The target is a TfoX/Sxy family protein from Hyphomicrobiales, possibly a single domain of it. Its site combines strands with exposed loops and mixes hydrophobic, polar and basic side chains. The binder is an antibody Fv. All complexes described here are models, and all binding outcomes are predictions drawn from them, not measurements.

Target sequence: MIEDPRFTAIADLFVDDSRVSHGTMMASYGLKVGGKIFAMLVGGRLVVKLPKPRVDALVAAGLAERFDPGHGRPMKEWASLIGDEPDWAGLAREAIAFVGASPVGRGLG

Starting design: VH: EVQLQQPGPVLVKPGPSVKISCKASGFTYNFDEIHWVKQSHGKSLEWIGLVFTLNGNTYYNQQFKGKATLTVDTSSSTAYMDLNSLTSEDSAVYYCTRELILTNDDPVWGTGTTVTVSS VL: QIVLTQSPALMAASPGEKVTITCSVSSSVKGADFHWYQQKSETSPKPWIYGTSNLASGVPVRFSGSGSGTSYSLTISSMEAEDAATYYCQQEYRSLRTFGGGTKLEIK

This is the structural model for those sequences.
Amino acid sequence: MIEDPRFTAIADLFVDDSRVSHGTMMASYGLKVGGKIFAMLVGGRLVVKLPKPRVDALVAAGLAERFDPGHGRPMKEWASLIGDEPDWAGLAREAIAFVGASPVGRGLG
Amino acid sequence: EVQLQQPGPVLVKPGPSVKISCKASGFTYNFDEIHWVKQSHGKSLEWIGLVFTLNGNTYYNQQFKGKATLTVDTSSSTAYMDLNSLTSEDSAVYYCTRELILTNDDPVWGTGTTVTVSS
Amino acid sequence: QIVLTQSPALMAASPGEKVTITCSVSSSVKGADFHWYQQKSETSPKPWIYGTSNLASGVPVRFSGSGSGTSYSLTISSMEAEDAATYYCQQEYRSLRTFGGGTKLEIK
Repeated sequence: MIEDPRFTAIADLFVDDSRVSHGTMMASYGLKVGGKIFAMLVGGRLVVKLPKPRVDALVAAGLAERFDPGHGRPMKEWASLIGDEPDWAGLAREAIAFVGASPVGRGLG
Repeated sequence: EVQLQQPGPVLVKPGPSVKISCKASGFTYNFDEIHWVKQSHGKSLEWIGLVFTLNGNTYYNQQFKGKATLTVDTSSSTAYMDLNSLTSEDSAVYYCTRELILTNDDPVWGTGTTVTVSS
Repeated sequence: QIVLTQSPALMAASPGEKVTITCSVSSSVKGADFHWYQQKSETSPKPWIYGTSNLASGVPVRFSGSGSGTSYSLTISSMEAEDAATYYCQQEYRSLRTFGGGTKLEIK
């Protein structure tokens, strides 16, 4: 098992938030609010769900790539953060706000 | 309907190992957790552990570390659980379950494999 | 290890009765980490209620869930014959999953 202290710090931001589940994806892999994932660690990078315009801005600034879960089809509302410059904590807070305000639904792509 | 296919009942002797498959039907593994659960006759469910299908990383219930080994072959969309050093206490129904990471779809449960370890 | 204790272990209800099944948790858990499963004979468990109160796909609206901390419940507002099954509570707080011992619910 590989632990990432940067992601542990992100999970710890929400340790007392009763809406946030560390569930079966665990603190080292993902965080959910209302049964929906908003942040996860993939390949050593924080991946966060954000509105499409926000993902576009991060990509244009060179701070993120669109996340690809392995099918060659990058997702519009998921950003994989590049390097150490992006504010992981701030972006995770943006992500929980975005996902936590959305109605529960299937196919959030 | 999407399903996880598991083999039917197996009868094995104490001592050696058994390997149980969990094959995706109607979908392929990509960005999922595959969990394994033991249900002994007359007893509750026990979580064994998980494998992350993207990279093969595993997490185990401490009680099953050393007993169970979880692997996945993404090219065939098949997960495996290997149980070693079999005793009669390993006789149970074993389920695999699929949990999607990117959506809130309900978990999908496998058909279950009954393992009987006869002394 | 967090222990879940279900009550009652066995009960029966007539059609139309209100049913309540409880699950006591040995240490406080987050409601987001608390779930219910339904299992009928000779079948695998089915997700039923997740995150304390959210119904899984296809679950009738007569089912509801509530609770927090150490005390959770599953309620059927009006029992139907198809609701006869065993119900298991489950928690996954801090990535460790444990299950309750089950409540077998029979139709009278």

Heavy-chain residues carry the prefix H:, light-chain residues L:, and target residues none. Numbering runs sequentially along each chain. Each candidate is built on and compared with the parent sequence, the best design so far.

At the outset, H:Phe31 and H:Leu102 share a hydrophobic patch formed by Met40, Phe67 and Pro69. H:Glu33 hydrogen-bonds to Thr24, and L:Lys30 to the backbone of Phe14, Val15, Asp17 and Val20.

## Candidate 1

With H:p.Asn30Thr, H:p.Ile101Leu and L:p.Ala32Gly, predicted affinity is essentially unchanged. In CDR-H1, threonine gives up asparagine's hydrogen bond to His71, and in CDR-L1, glycine loses alanine's packing on Arg19. In CDR-H3, leucine settles against Ile37, which isoleucine only grazed. The pose shifts, and gains and losses may cancel. The parent sequence stays.

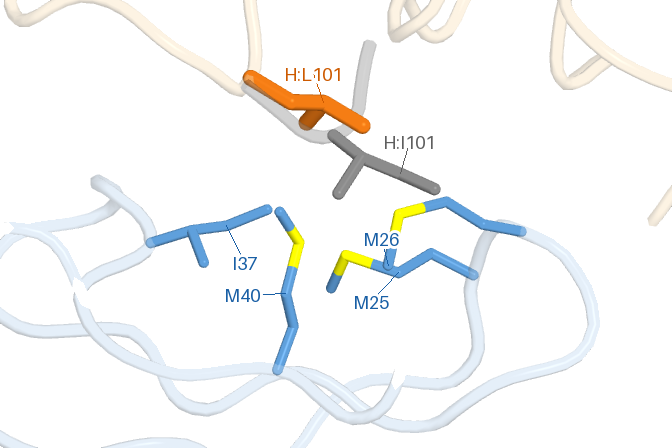
H:p.Ile101Leu near Met25, Met26, Ile37 and Met40, with the old side chain gray, the new one orange and target residues blue. Here and below, any dashes link polar atoms that lie close in one sampled model; only those that persist from model to model count as bonds in the text.

## Candidate 2

The CDR-L2 pair L:p.Asn54Tyr and L:p.Leu55Tyr makes the modelled interaction stronger. Neither original residue had a steady contact. Now L:Tyr54 lies against Gly34 and L:Tyr55 against Arg106, in a shifted pose that also brings H:Tyr29 onto Met75. Flat rings plausibly suit both glycine's exposed backbone and arginine's long side chain. Both substitutions enter the parent sequence.

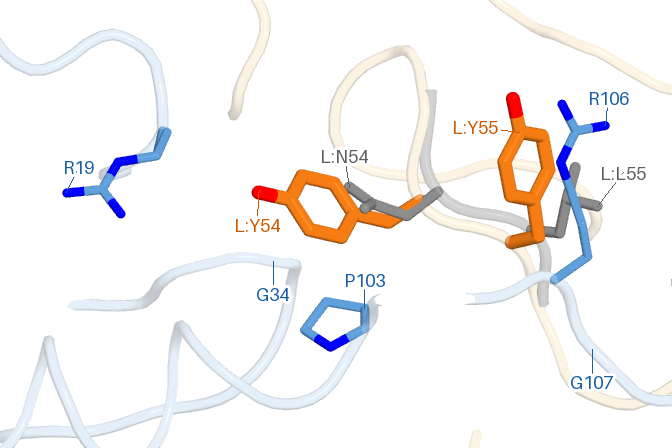
L:p.Asn54Tyr and L:p.Leu55Tyr near Gly34 and Arg106, with the old binder laid onto the new pose.

## Candidate 3

Combining H:p.Tyr59Phe with L:p.Tyr55Arg is disfavored by the calculation. H:Phe59, in CDR-H2, loses the packing on Thr24, while L:Arg55 leaves Arg106 and only brushes Leu108 and Gly109, perhaps through charge repulsion. The pose moves, and CDR-H3 loses hydrogen bonds to Trp78 and Lys49. Neither substitution is kept.

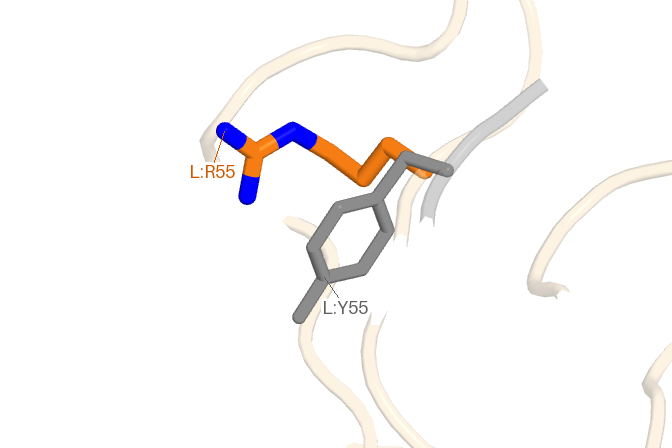
L:p.Tyr55Arg, with the old binder laid onto the new pose and no target residue close enough to be drawn.

## Candidate 4

H:p.Asn30Asp and H:p.Asn104Gln leave the modelled interaction about as strong as before. Aspartate sits more firmly against His71. In CDR-H3, glutamine still packs on Lys36 but exchanges a hydrogen bond to Lys49 for one from its backbone to Lys36. This looks like an even trade, and the parent sequence stands.

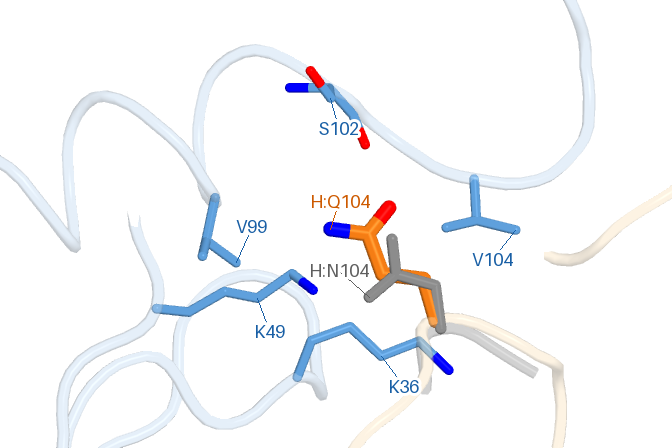
H:p.Asn104Gln beside Lys36 and Lys49.

## Candidate 5

Predicted affinity is lower with H:p.Phe31Gln and the framework substitution L:p.Tyr50Phe. H:Phe31 spanned Met40, Phe67 and Pro69, whereas glutamine holds only Pro69. L:Phe50 keeps Gly34 but loses Gly35. A polar amide on the hydrophobic patch is a likely cost, though it is not tested alone. Despite a new salt bridge from H:Asp106 to Lys36, the candidate is dropped.

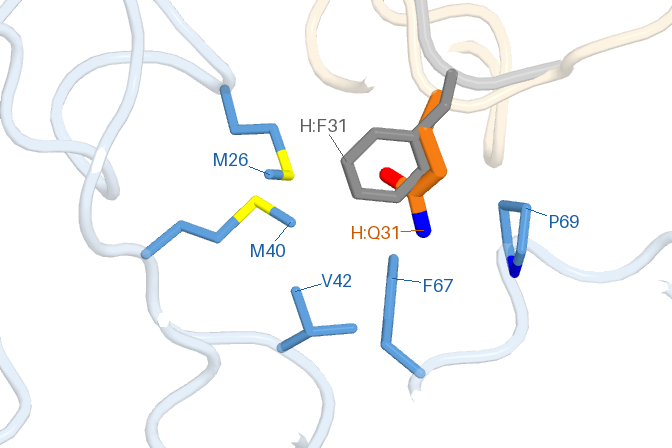
H:p.Phe31Gln facing Met40, Phe67 and Pro69.

## Candidate 6

The pair H:p.Glu33Leu and H:p.Asn104Asp is computed to be neutral. Leucine, in CDR-H1, packs on Met25 where glutamate lay against Met26. Aspartate stays against Lys36 and turns the hydrogen bond with Lys49 into a salt bridge, whose benefit may be offset by the cost of shedding water. The parent sequence is retained.

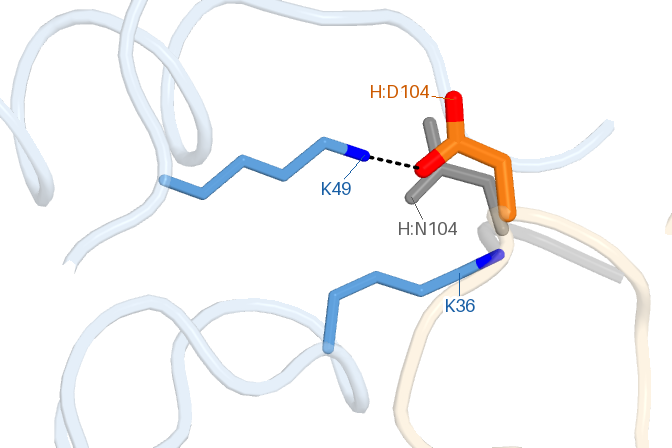
H:p.Asn104Asp beside Lys36 and Lys49.

## Candidate 7

Together, L:p.Gly31Glu and L:p.Asp33Thr in CDR-L1 raise predicted affinity. Glutamate supplies a side chain to pack on Ser18, which glycine only skimmed. Threonine, like aspartate before it, makes little contact with Ser21. Elsewhere, H:Glu33 regains its hydrogen bond to Thr24 and H:Tyr59 returns to Met26, so the benefit may be partly indirect. Both substitutions are carried forward.

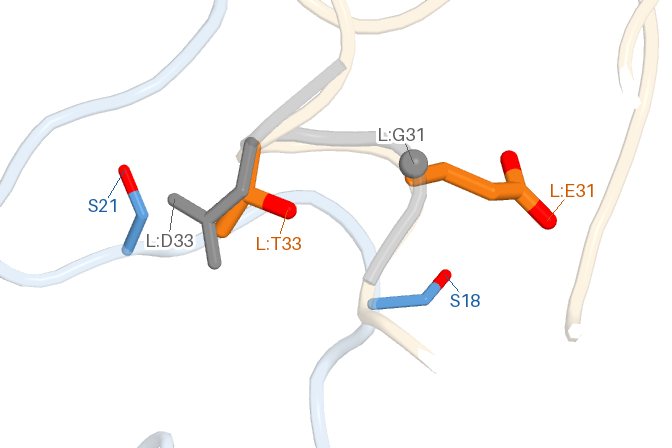
L:p.Gly31Glu and L:p.Asp33Thr near Ser18 and Ser21.

## Candidate 8

The modelled interaction gets much weaker with H:p.Asn30Ser, L:p.Tyr50Gln and L:p.Tyr55Leu. H:Ser30 remains peripheral, and L:Gln50 loses tyrosine's light contacts around Gly34. L:Leu55 forfeits both the packing on Arg106 and a backbone hydrogen bond with Gly105, while H:Tyr29 leaves Pro69 and Met75. Removing the rings probably loosens the fit on both chains. None is adopted.

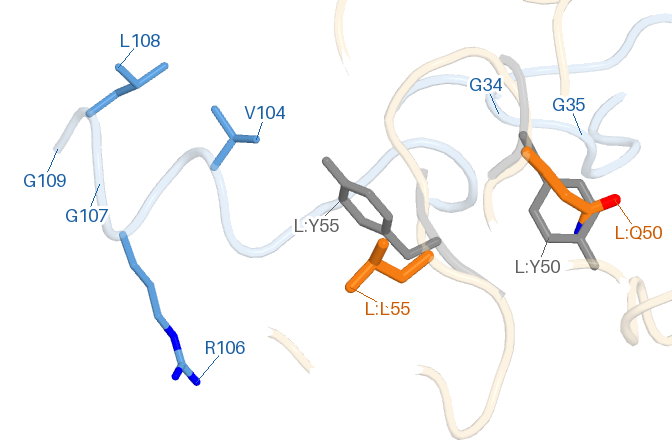
L:p.Tyr55Leu and L:p.Tyr50Gln near Gly34, Gly35, Val104 and Arg106.

## Candidate 9

Introducing H:p.Asn104Gln and L:p.Ser95Tyr makes little difference to predicted affinity. Glutamine packs on Lys49 instead of hydrogen-bonding to it. In CDR-L3, where serine just reached Thr24, tyrosine covers Thr24, Met25 and Met26 and hydrogen-bonds to the Met25 backbone. The contacts do not explain why this broader coverage brings no gain. The parent sequence remains.

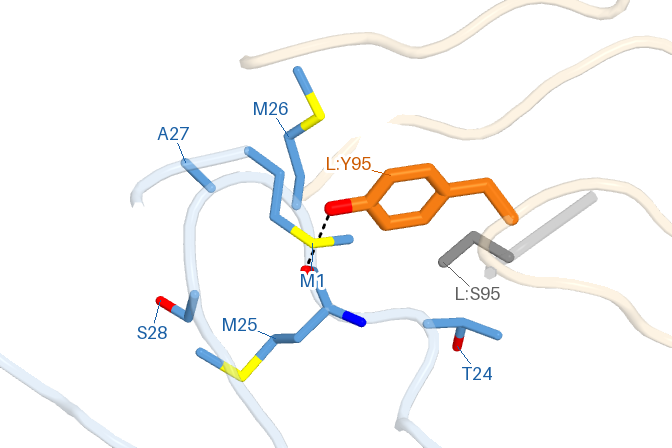
L:p.Ser95Tyr beside Thr24, Met25 and Met26.

## Candidate 10

H:p.Tyr29Phe, L:p.Tyr54Asn and L:p.Tyr55Leu are strongly disfavored by the calculation. H:Phe29 loses tyrosine's hold on Pro69, Arg73 and Met75. The reverted CDR-L2 residues let go of Gly34, Gly105 and Arg106, and the pose shifts. This agrees with candidate 2, although the missing CDR-H1 hydroxyl may also matter. All three tyrosines stay.

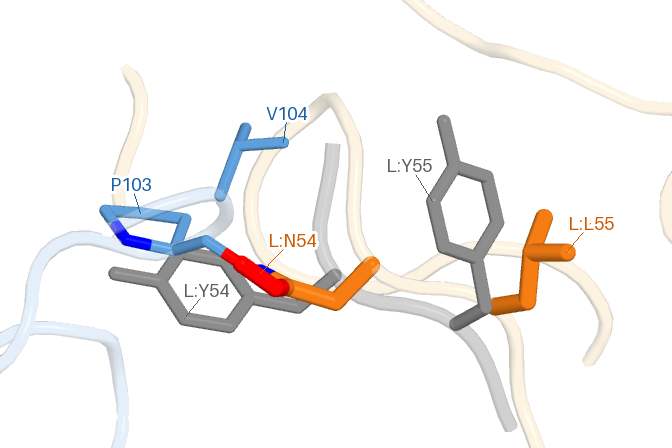
L:p.Tyr54Asn and L:p.Tyr55Leu near Pro103 and Val104, with the old binder laid onto the new pose.

## Candidate 11

The set H:p.Glu33Tyr, H:p.Asn104Gln and L:p.Ser95Tyr is computed to be favorable. Where glutamate hydrogen-bonded to Thr24 and the Met25 backbone, H:Tyr33 packs on both residues and hydrogen-bonds to Ser28. L:Tyr95 covers His22 and Thr24 through Met26, and H:Gln104 rests against Lys36 and Lys49. H:Leu50 and H:Tyr59 also close in on Met25.

Only H:Tyr33 distinguishes this design from candidate 9, so it earns the gain in this background. Its ring may enclose Met25 while its hydroxyl offers a bond that leucine, in candidate 6, could not. All three substitutions join the parent sequence.

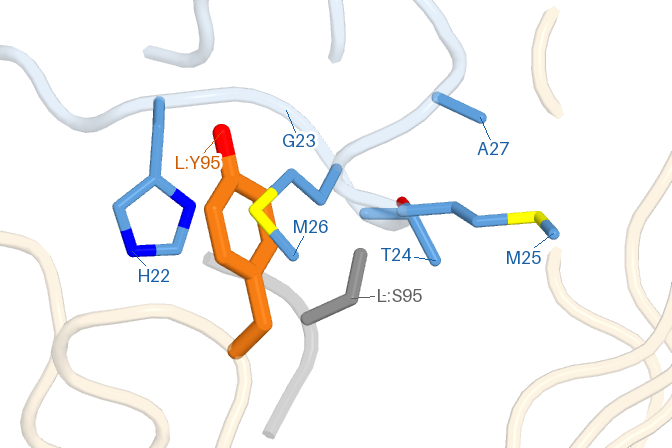
L:p.Ser95Tyr along the loop from His22 to Ala27.

## Candidate 12

Predicted affinity is far lower with H:p.Ile101Pro and L:p.Tyr54Phe. Proline keeps isoleucine's contact with Ile37 but loses Met40, and neighboring H:Leu100 loses its backbone hydrogen bond to Lys36, suggesting a distorted CDR-H3. L:Phe54 still packs on Gly34, so the contacts reveal no cost for its missing hydroxyl. The candidate is set aside.

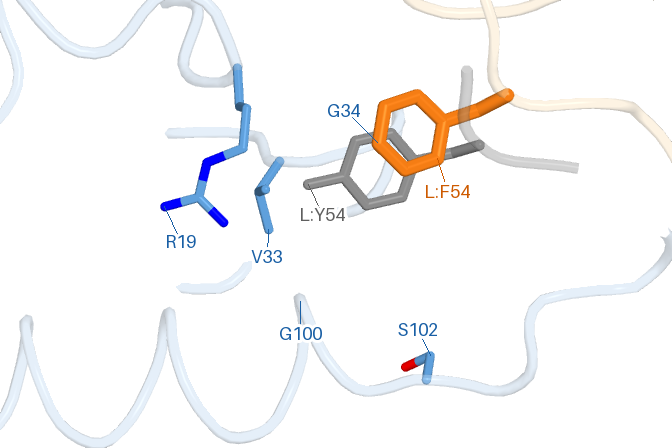
L:p.Tyr54Phe near Arg19, Val33 and Gly34.

## Candidate 13

The combination of H:p.Thr103Arg, L:p.Tyr54Phe and L:p.Glu92Pro is computed to be highly unfavorable. In the parent sequence, H:Thr103 and L:Glu92 make backbone hydrogen bonds to Lys36 and His22, and L:Tyr54 covers Gly34. The candidate cannot be placed reliably, so its contacts are unknown. Arginine might repel Lys36, and proline might deform CDR-L3. Nothing is carried forward.

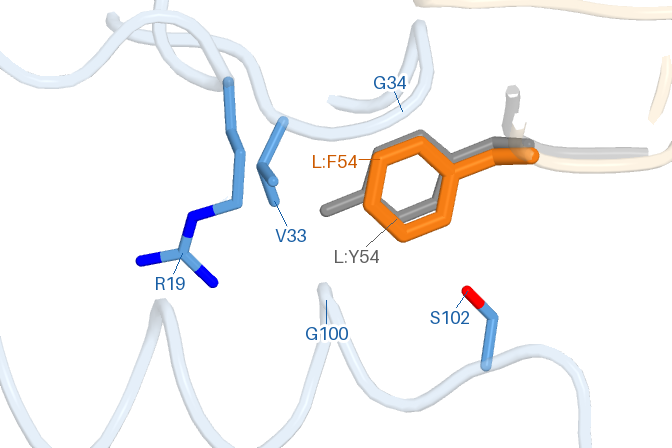
L:p.Tyr54Phe near Arg19, Val33 and Gly34, with the variant laid onto the earlier design's pose.

## Candidate 14

With H:p.Leu100Glu and L:p.Arg94Pro, the modelled interaction weakens sharply. The original residues, in CDR-H3 and CDR-L3, made backbone hydrogen bonds to Lys36 and His22 respectively, and neither replacement keeps a steady contact. H:Tyr33 also loses Met25 and Ser28. Proline, rigid and lacking an amide hydrogen, may disturb the loop, though glutamate could share responsibility. Both are discarded.

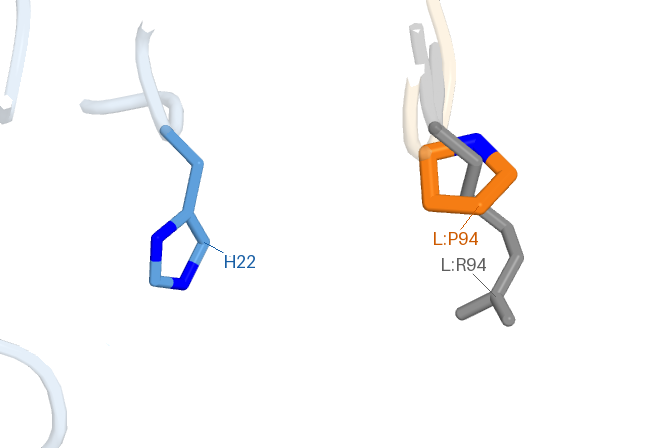
L:p.Arg94Pro beside His22.

## Candidate 15

H:p.Tyr33Lys, L:p.Tyr54Phe and L:p.Tyr93Arg lower predicted affinity substantially. Lysine hydrogen-bonds to the Thr24 backbone but gives up Met25 and Ser28, and brings positive charge close to Lys32, a plausible penalty. L:Arg93, in CDR-L3, loses a glancing contact with His22. L:Phe54 stays on Gly34 but, never tested alone, cannot be cleared. The parent sequence holds.

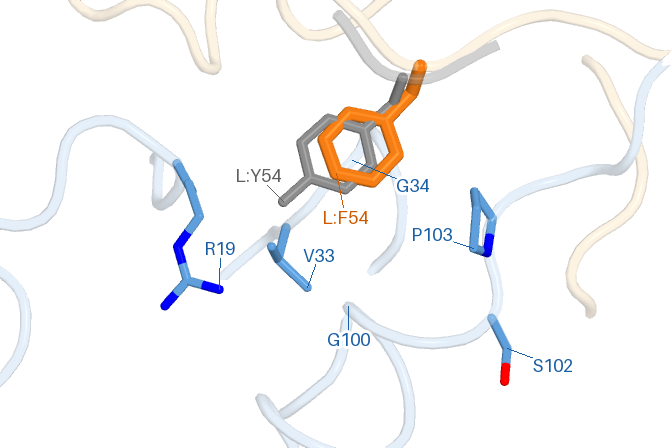
L:p.Tyr54Phe near Arg19, Val33, Gly34 and Pro103.

## What the target asks of a binder

The best design is candidate 11, which incorporates candidates 2 and 7. It has a confidently modelled interface and far higher predicted affinity than the start.

Final design: VH: EVQLQQPGPVLVKPGPSVKISCKASGFTYNFDYIHWVKQSHGKSLEWIGLVFTLNGNTYYNQQFKGKATLTVDTSSSTAYMDLNSLTSEDSAVYYCTRELILTQDDPVWGTGTTVTVSS VL: QIVLTQSPALMAASPGEKVTITCSVSSSVKEATFHWYQQKSETSPKPWIYGTSYYASGVPVRFSGSGSGTSYSLTISSMEAEDAATYYCQQEYRYLRTFGGGTKLEIK

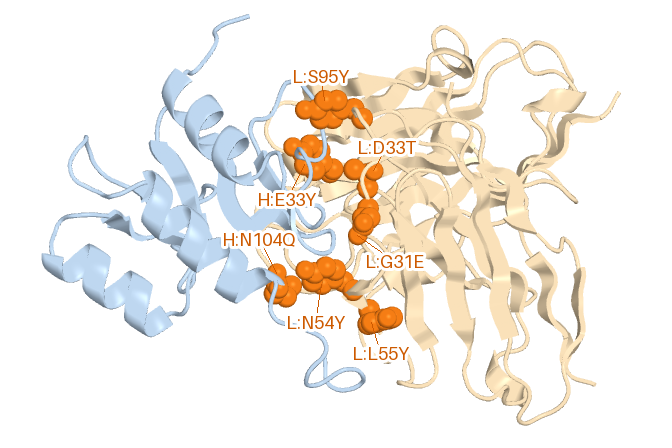
The whole final complex, with the target pale blue, the binder pale orange and side chains that differ from the start as orange spheres.

The predictions favor tyrosines at L:54 and L:55, against Gly34 and Arg106, and at H:33, alongside L:Tyr95 on the loop bearing Met25. They favor keeping H:Tyr29, H:Phe31, H:Ile101 and H:Leu102 over the hydrophobic surface of Ile37, Met40, Phe67, Pro69 and Met75. In CDR-L1, L:Glu31 and L:Thr33 are favored as a pair, while L:Lys30 continues to bond to the target backbone.

Near Lys36 and Lys49, H:104 accepts asparagine, glutamine or aspartate, and peripheral H:30 tolerates threonine or aspartate. Judging from combined substitutions, the calculations argue against removing the interface's aromatic rings, adding positive charge near Lys32, Lys36 or Arg106, and placing proline in the CDR3 loops, whose backbones hold Lys36 and His22.